The target was the endospore appendages core domain-containing protein from Bacillus.

Target sequence: MTISNLTCCSYKKIVQDRICTAWSITGGEIGVQTIYSNNFSKNITASGFIKYQIGTNEITVDFFQGTTVIDSITLQPQSSGTFTVKGFTHIQIVTATGLHQGEFCMTLSYPLQ

Starting binder sequence: DALRREVRELVRFLRRLGARDVRVRERRDDGRRLVRISFRARAPGPNGPLEYRHSYLLIVPDDDDDDDDPPFPLEQIMNNFRLLLFNLQ

Here is the predicted structure of the unmutated complex.
């Protein structure tokens, strides 16, 4: 076995973020909250979960690359979902009217070069 | 060491914004330098305090030349911390 391809993929620094936070949105007609944004890196890889704990209506979690939704999760009250997504720049939760709450945890990585 | 200077500046910033239990650990593993920064924060919320926890892990090859390295993404990390604190209020 020969390992010989170091010149094409020689990156030096990697950032690995681990984020856990509560989220809380009170919507008028709808609620929208950006829970993560990164305009620095183009090559994010992320895995995590979102829990929807308080609320009465379905919510949507959108993963954006710029202005384009590249992945989406819908959750009913009292449920949770896991995700593995690449290449997004920000994450938004969209709700109906009223109070919606839960938890969000994510591990993500990206190179600095 | 430019990386250690940048990490110290990040720690000062985090503490100024109210982060608690700010910890920095540095290890070397398999020819790599690992620097972990972690902290906690709390913000008031409609149903009691809301918690925020964050851990950054920077992985750098041990033999890297620091003179030409791009800067640590301090401002991006700080902006996300501000965003989360703002959104929890």

All structures and binding effects were computed rather than measured, and may be inaccurate.

## Mutant 1: L57A

The starting design served as the first template. It had no reliable pose on the target, so the contacts of its residues, including L57 in strand 3, were unknown. With L57A, the predicted complex appeared about as stable as the template's, and the substitution was not kept. The pose remained uncertain, but the leucine side chain seemed dispensable in this background.

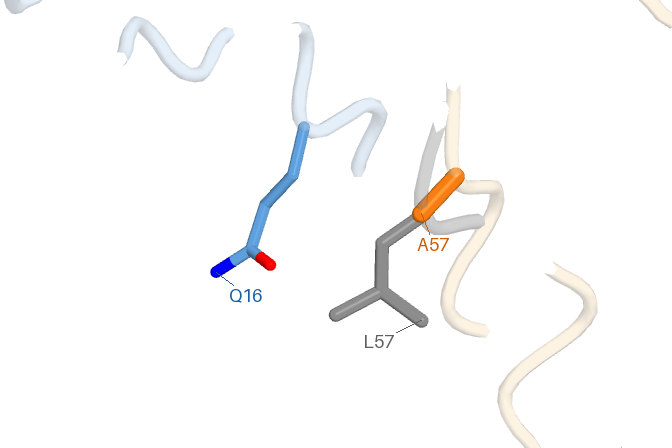
L57A near target Q16, with the old side chain in gray, the new one in orange and the target in blue. Each close-up shows one of several predicted models, with close polar atoms joined by dashes; the text goes by what most predictions agree on, which may be fewer bonds.

## Mutant 2: H54R

H54R placed a long, positively charged side chain in strand 3 of the binder. Predicted binding was down relative to the template. The mutant had no dependable pose from which to infer a cause.

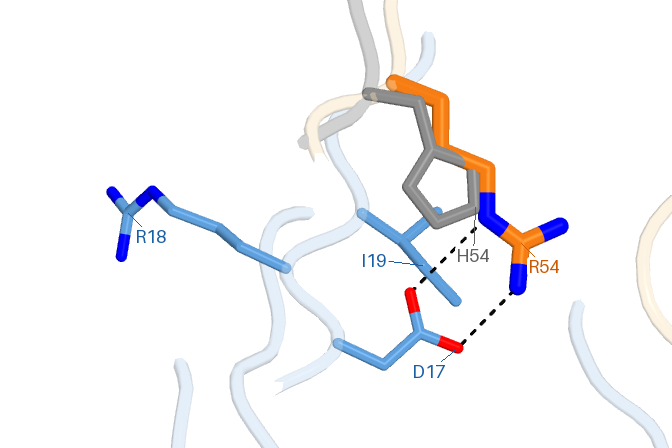
H54R with target D17, R18 and I19.

## Mutant 3: V60P

V60P replaced a valine near the end of strand 3. Edited in this way, the binder was expected to bind less strongly than the template. No contacts could be assigned, but proline lacks the amide hydrogen used in strand pairing and may have disturbed the strand.

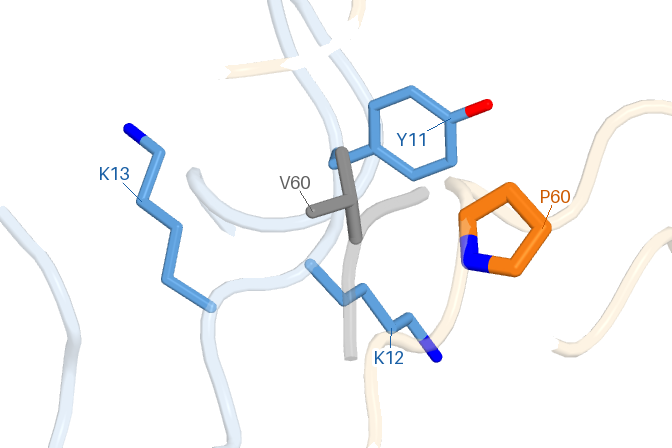
V60P with target Y11, K12 and K13.

## Mutant 4: H54E

H54E made binder position 54 acidic. In the prediction, it seemed to diminish affinity, and the pose stayed unresolved. Since both a positive and a negative replacement fared worse than histidine, a simple charge preference was unlikely.

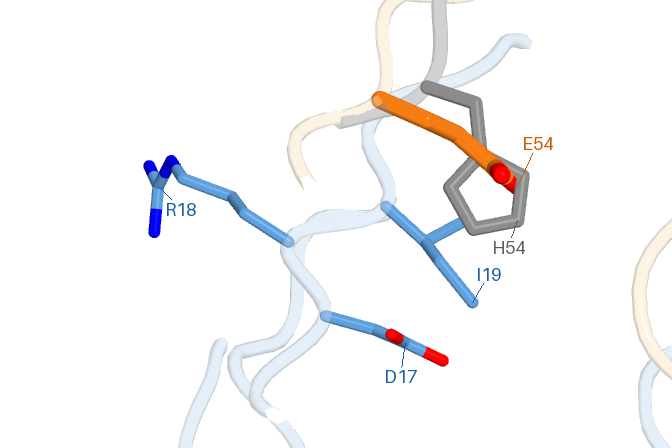
H54E with target D17, R18 and I19.

## Mutant 5: L57Y

L57Y exchanged a strand 3 leucine for a larger aromatic residue. When it was introduced into the template, modelled binding was weakened. No reliable contacts emerged, although the comparison with L57A suggested that this position tolerated a loss of bulk better than a gain.

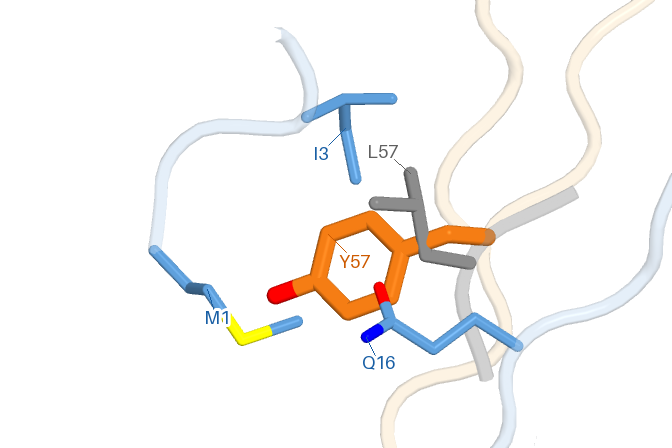
L57Y with target M1, I3 and Q16.

## Mutant 6: E51P

E51P replaced a glutamate early in strand 3. Compared with the template, the mutant was predicted to bind about equally well, and it was not carried forward. It did adopt a defined pose, in which the P51 backbone hydrogen-bonded to target T21 and to the backbone of target A22, and the proline rested against A22. Proline thus appeared compatible with this end of the strand, though these contacts brought no clear advantage.

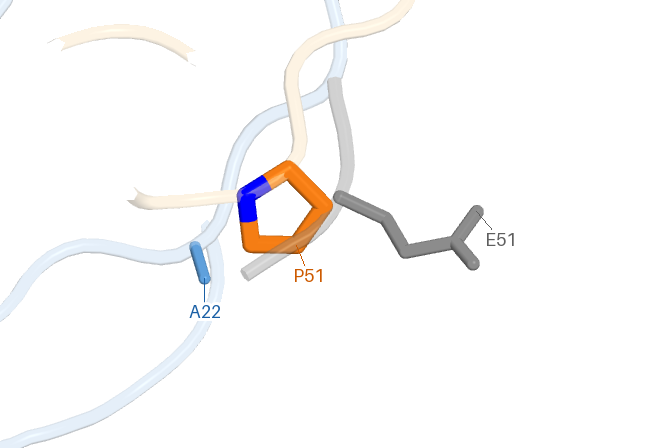
E51P with target A22.

## Mutant 7: N47I and L57P

N47I made a polar loop residue of the binder hydrophobic, and L57P put proline within strand 3. Carrying both, the modelled complex appeared less stable than the template's. Its geometry was uncertain, and neither substitution was tested alone. Loss of the asparagine's polar group and distortion of the strand were both plausible causes.

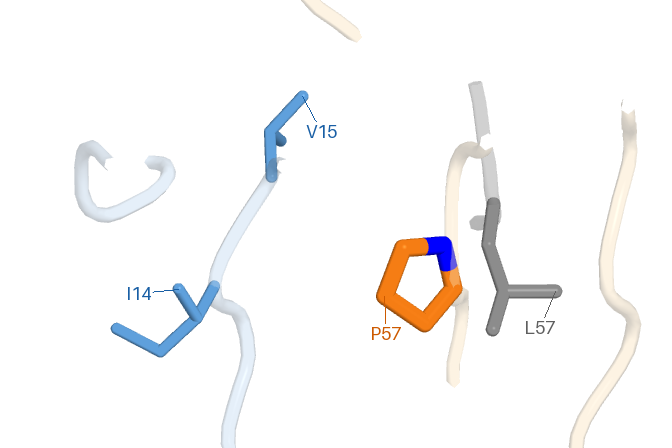
L57P with target I14 and V15, the old binder superimposed on the new pose.

## Mutant 8: Y52R and H54G

Y52R and H54G removed two ring side chains from strand 3 of the binder. Computed binding fell below that of the template, and no trustworthy pose was obtained. The result agreed with the earlier replacements of H54, but Y52R could also have contributed.

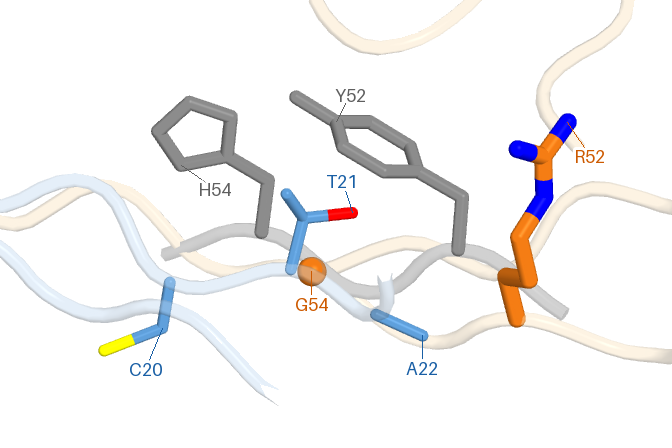
Y52R and H54G with target C20, T21 and A22, the old binder superimposed on the new pose.

## Mutant 9: L84I

L84I exchanged a leucine in helix 2 for its beta-branched isomer. With this change, the binder was expected to bind about as strongly as the template, which was retained. The pose was again unresolved; the similar size and hydrophobicity of the two residues may have accounted for the tolerance.

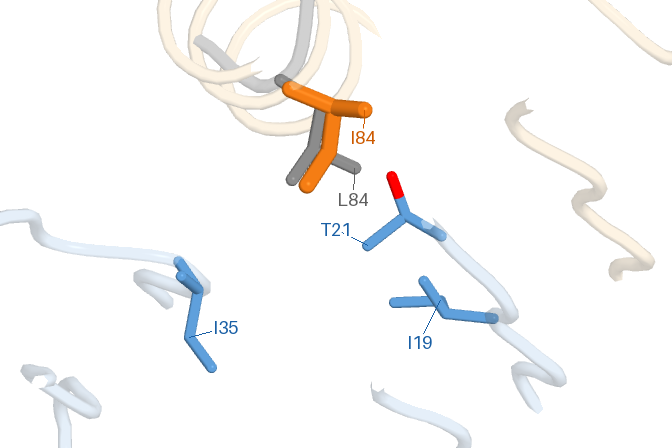
L84I with target I19, T21 and I35.

## Mutant 10: I59D

I59D replaced a hydrophobic strand 3 residue with a short acidic one. It seemed to lower predicted affinity relative to the template. No contacts could be established, but aspartate favors strands much less than isoleucine does and is costly to bury.

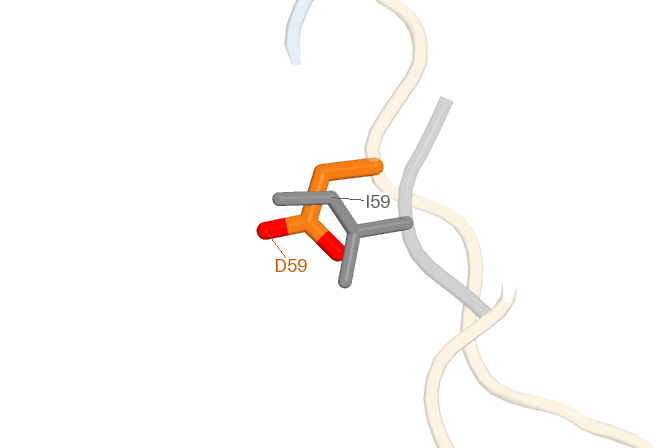
I59D, with the old binder superimposed on the new pose and no target residue close enough to be drawn.

## Mutant 11: L50A and D64H

L50A shortened a side chain at the start of strand 3, and D64H removed a negative charge from the following loop. When the pair was introduced, predicted binding was weaker than the template's. Without a reliable pose or single mutants, the loss could not be assigned to either.

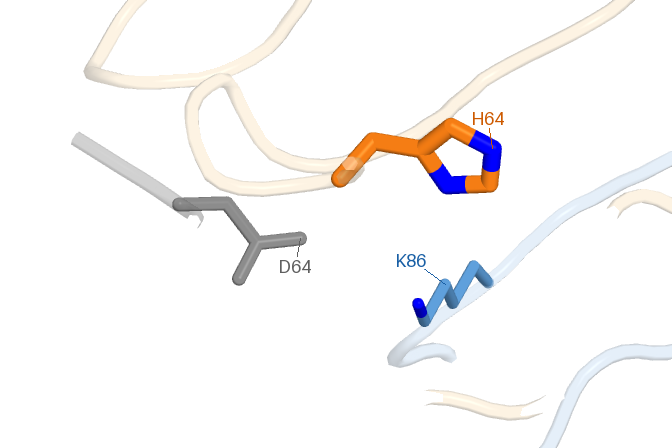
D64H with target K86, the old binder superimposed on the new pose.

## Mutant 12: H54E and L83A

H54E in strand 3 was combined with L83A in helix 2. Against the template, this mutant was computed to bind worse, and its placement remained uncertain. H54E had been unfavorable alone, so the result said little about L83A.

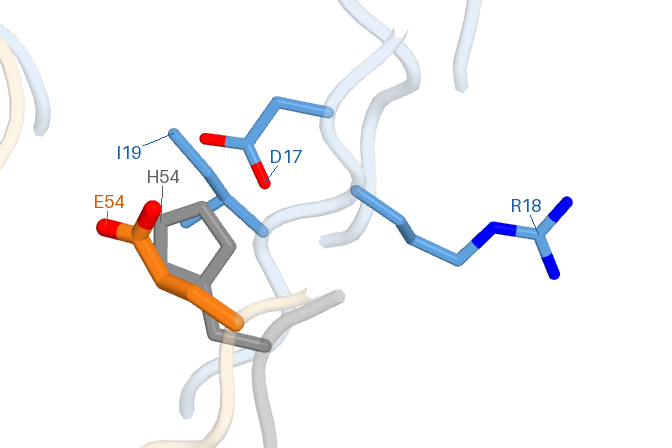
H54E in the double mutant, with target D17, R18 and I19.

## Mutant 13: L58V and P61K

L58V shortened a hydrophobic side chain in strand 3, and P61K replaced the rigid proline at the strand's end with a flexible, positive residue. With both, the predicted complex appeared less stable than the template's. There were no dependable contacts to explain the decline or to separate the two effects.

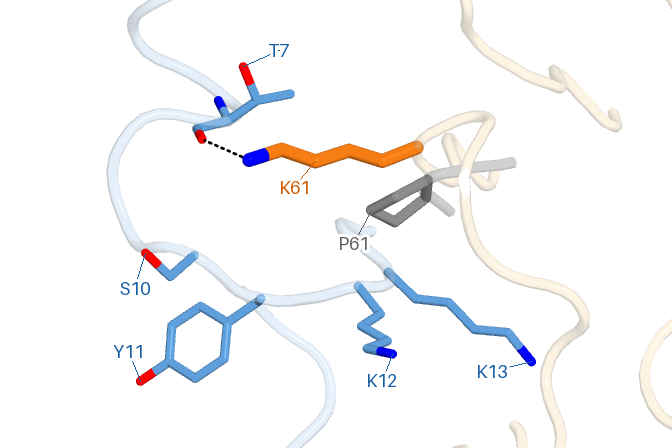
P61K with target T7, S10, Y11, K12 and K13.

## Mutant 14: Y56L

Y56L replaced a tyrosine in the middle of strand 3 with a smaller aliphatic residue. It seemed to enhance predicted affinity greatly, and the mutant became the template.

The binder now had a defined pose, with L56 against target D17. Nearby, binder H54 hydrogen-bonded to the same aspartate, and the backbone of binder I59 paired with that of target I14. Leucine has no particular chemical attraction to aspartate, so the benefit was probably steric: the tyrosine may have been too bulky to let strand 3 settle alongside the target strand.

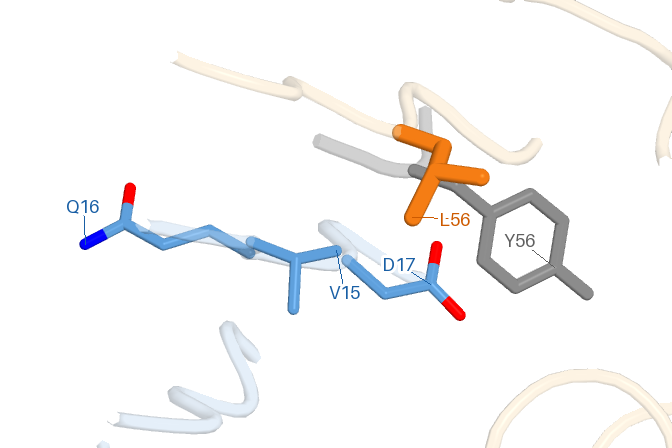
Y56L with target V15, Q16 and D17.

## Mutant 15: I59V and P71L

I59V and P71L were made together. In the template, I59 in strand 3 lay against target I14 and shared a backbone hydrogen bond with it, while P71 in the loop only grazed target K13 and L112. Predicted binding went up, and both substitutions were carried forward.

V59 preserved both interactions with target I14, consistent with a preference for a hydrophobic, strand-forming residue that aspartate had not met. The L71 backbone hydrogen-bonded to target K13, while binder P70 lost its bond to that lysine and binder F72 lost its packing against it. In helix 2, N80 gained a hydrogen bond to the backbone of target N39. Removing the proline may have let the loop and helix settle more favorably, but neither substitution was tested separately.

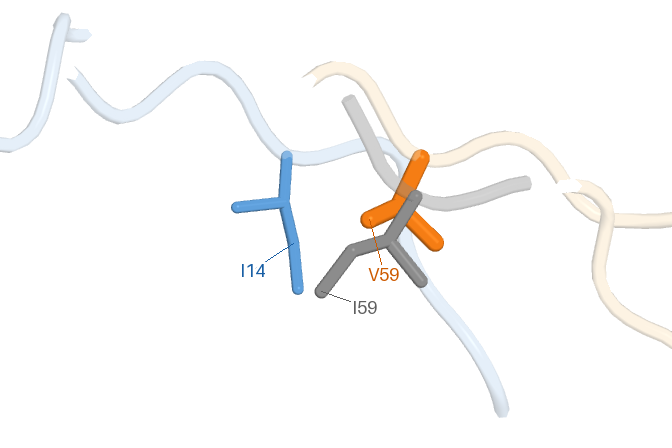
I59V with target I14.

## Mutant 16: L83A

L83A truncated a helix 2 leucine that lay against target N38 and N39. So edited, the binder was expected to bind more strongly, and it became the template.

A83 still touched both asparagines, suggesting that a methyl group was enough for this polar patch. Contacts also shifted in the binder loop before strand 3. N47 gave up a hydrogen bond to the backbone of target S24 and formed others with target Q33 and the backbones of target T26 and V32, while binder P46 lost contact with Q33. The smaller residue may have allowed the whole binder to seat differently. In mutant 12, any such benefit could have been masked by H54E or by the absence of the later substitutions.

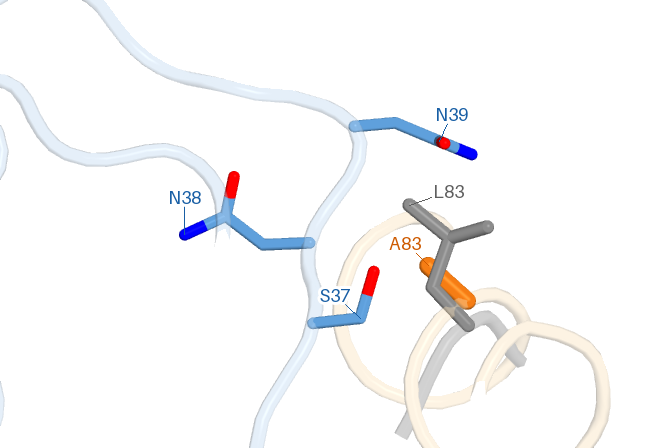
L83A with target S37, N38 and N39.

## Mutant 17: P61A

P61A replaced the proline at the end of strand 3, which rested on target Y11. It seemed to leave computed affinity essentially intact, and the template was kept.

A61 made no persistent contact with the target, and binder V60 lost its packing against target K13. However, the backbone of binder P70 regained its hydrogen bond to K13, and binder Q76 traded contact with target F40 for a hydrogen bond to target S41. The gains and losses may have offset each other, and the proline's contact did not appear essential.

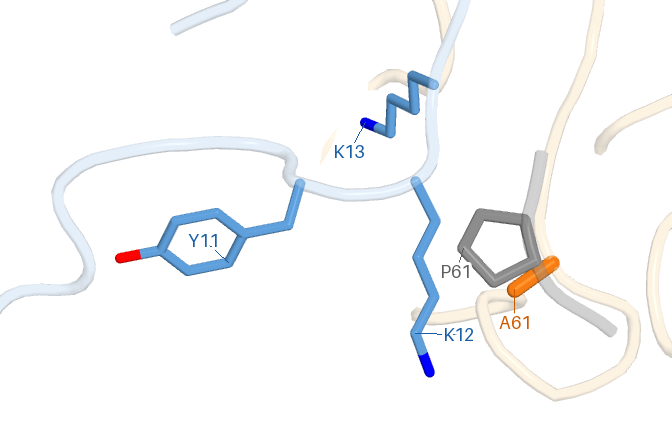
P61A with target Y11, K12 and K13.

## Mutant 18: L71E and A83Y

L71E altered the loop residue whose backbone bonded to target K13, and A83Y enlarged the helix 2 residue touching target N38 and N39. When both were introduced into the template, modelled binding was greatly weakened.

E71 kept the backbone bond but showed no salt bridge to the lysine. Y83 contacted target S37 and N38, leaving N39. Farther away, binder N47 lost its hydrogen bonds to target T26 and Q33, and binder L50 came away from target W23. A bulky residue at position 83 may have displaced the binder, which would fit the advantage of alanine over leucine, but a cost from L71E could not be excluded.

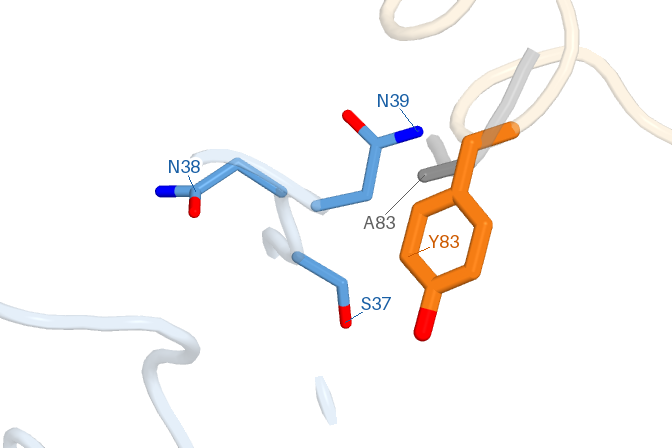
A83Y with target S37, N38 and N39.

## Mutant 19: H54W

H54W enlarged the strand 3 histidine that hydrogen-bonded to target D17 and lay against target D17 and I19. Carrying this substitution, the predicted complex appeared far less stable than the template's.

W54 made the same kinds of contact with both residues, so the local interactions did not explain the loss. Elsewhere, binder N47 lost its bond to the backbone of target V32 and binder L50 lost contact with target W23, although binder P46 again touched target Q33. The larger ring may have shifted the strand and its preceding loop. Together with the arginine, glutamate and glycine mutants, this suggested that the compact, polar ring of histidine was difficult to replace.

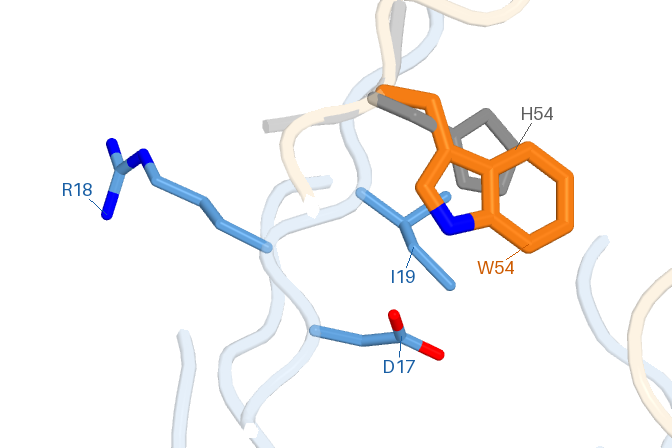
H54W with target D17, R18 and I19.

## Final design and target preferences

The best design was mutant 16, which carried Y56L, I59V, P71L and L83A. It was predicted to bind far better than the starting design, and its interface was modelled with confidence.

Final binder sequence: DALRREVRELVRFLRRLGARDVRVRERRDDGRRLVRISFRARAPGPNGPLEYRHSLLLVVPDDDDDDDDPLFPLEQIMNNFRALLFNLQ

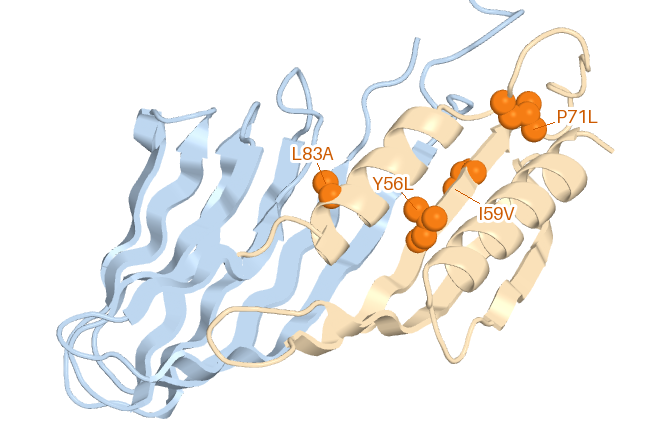
The final complex, with the target in pale blue, the binder in pale orange and the side chains that differ from the start as orange spheres.

The predictions favored a binder that paired a strand with the target strand running from I14 to T21. Binder R53, S55, L57 and V59 formed backbone hydrogen bonds with target C20, R18, Q16 and I14, respectively, in an antiparallel arrangement. The intervening side chains covered the target surface: binder Y52 lay on target I19 and T21, H54 on target D17 and I19, L56 on target D17, and L58 on target V15. Along this strand, the preferred residues were histidine at 54, leucine rather than tyrosine at 56, and a beta-branched hydrophobic residue at 59.

Two flanking regions completed the modelled interface. At one end of the strand, binder N47 supplied hydrogen bonds to target T26, V32 and Q33, and binder L50 provided hydrophobic contact with target W23. Both mutants with large predicted losses lacked that contact and part of the N47 network. Helix 2 and its adjoining loops placed hydrophobic binder residues F72 and I77 on target V15, and L84 and L88 on target Y36. Binder N80 hydrogen-bonded to target N39 and Y110, and a small residue was favored at binder position 83, beside target N38 and N39.

The predictions argued against charged or oversized residues at binder position 54, tyrosine at 56 or 57, aspartate at 59, proline at 60 and, less certainly, an aromatic residue at 83. E51P, L57A, P61A and L84I were tolerated without benefit. Many of these comparisons were made before the binder had a defined pose and might not hold in the final interface. Overall, the modelled gains came with an intact pairing strand and reduced bulk at positions 56 and 83.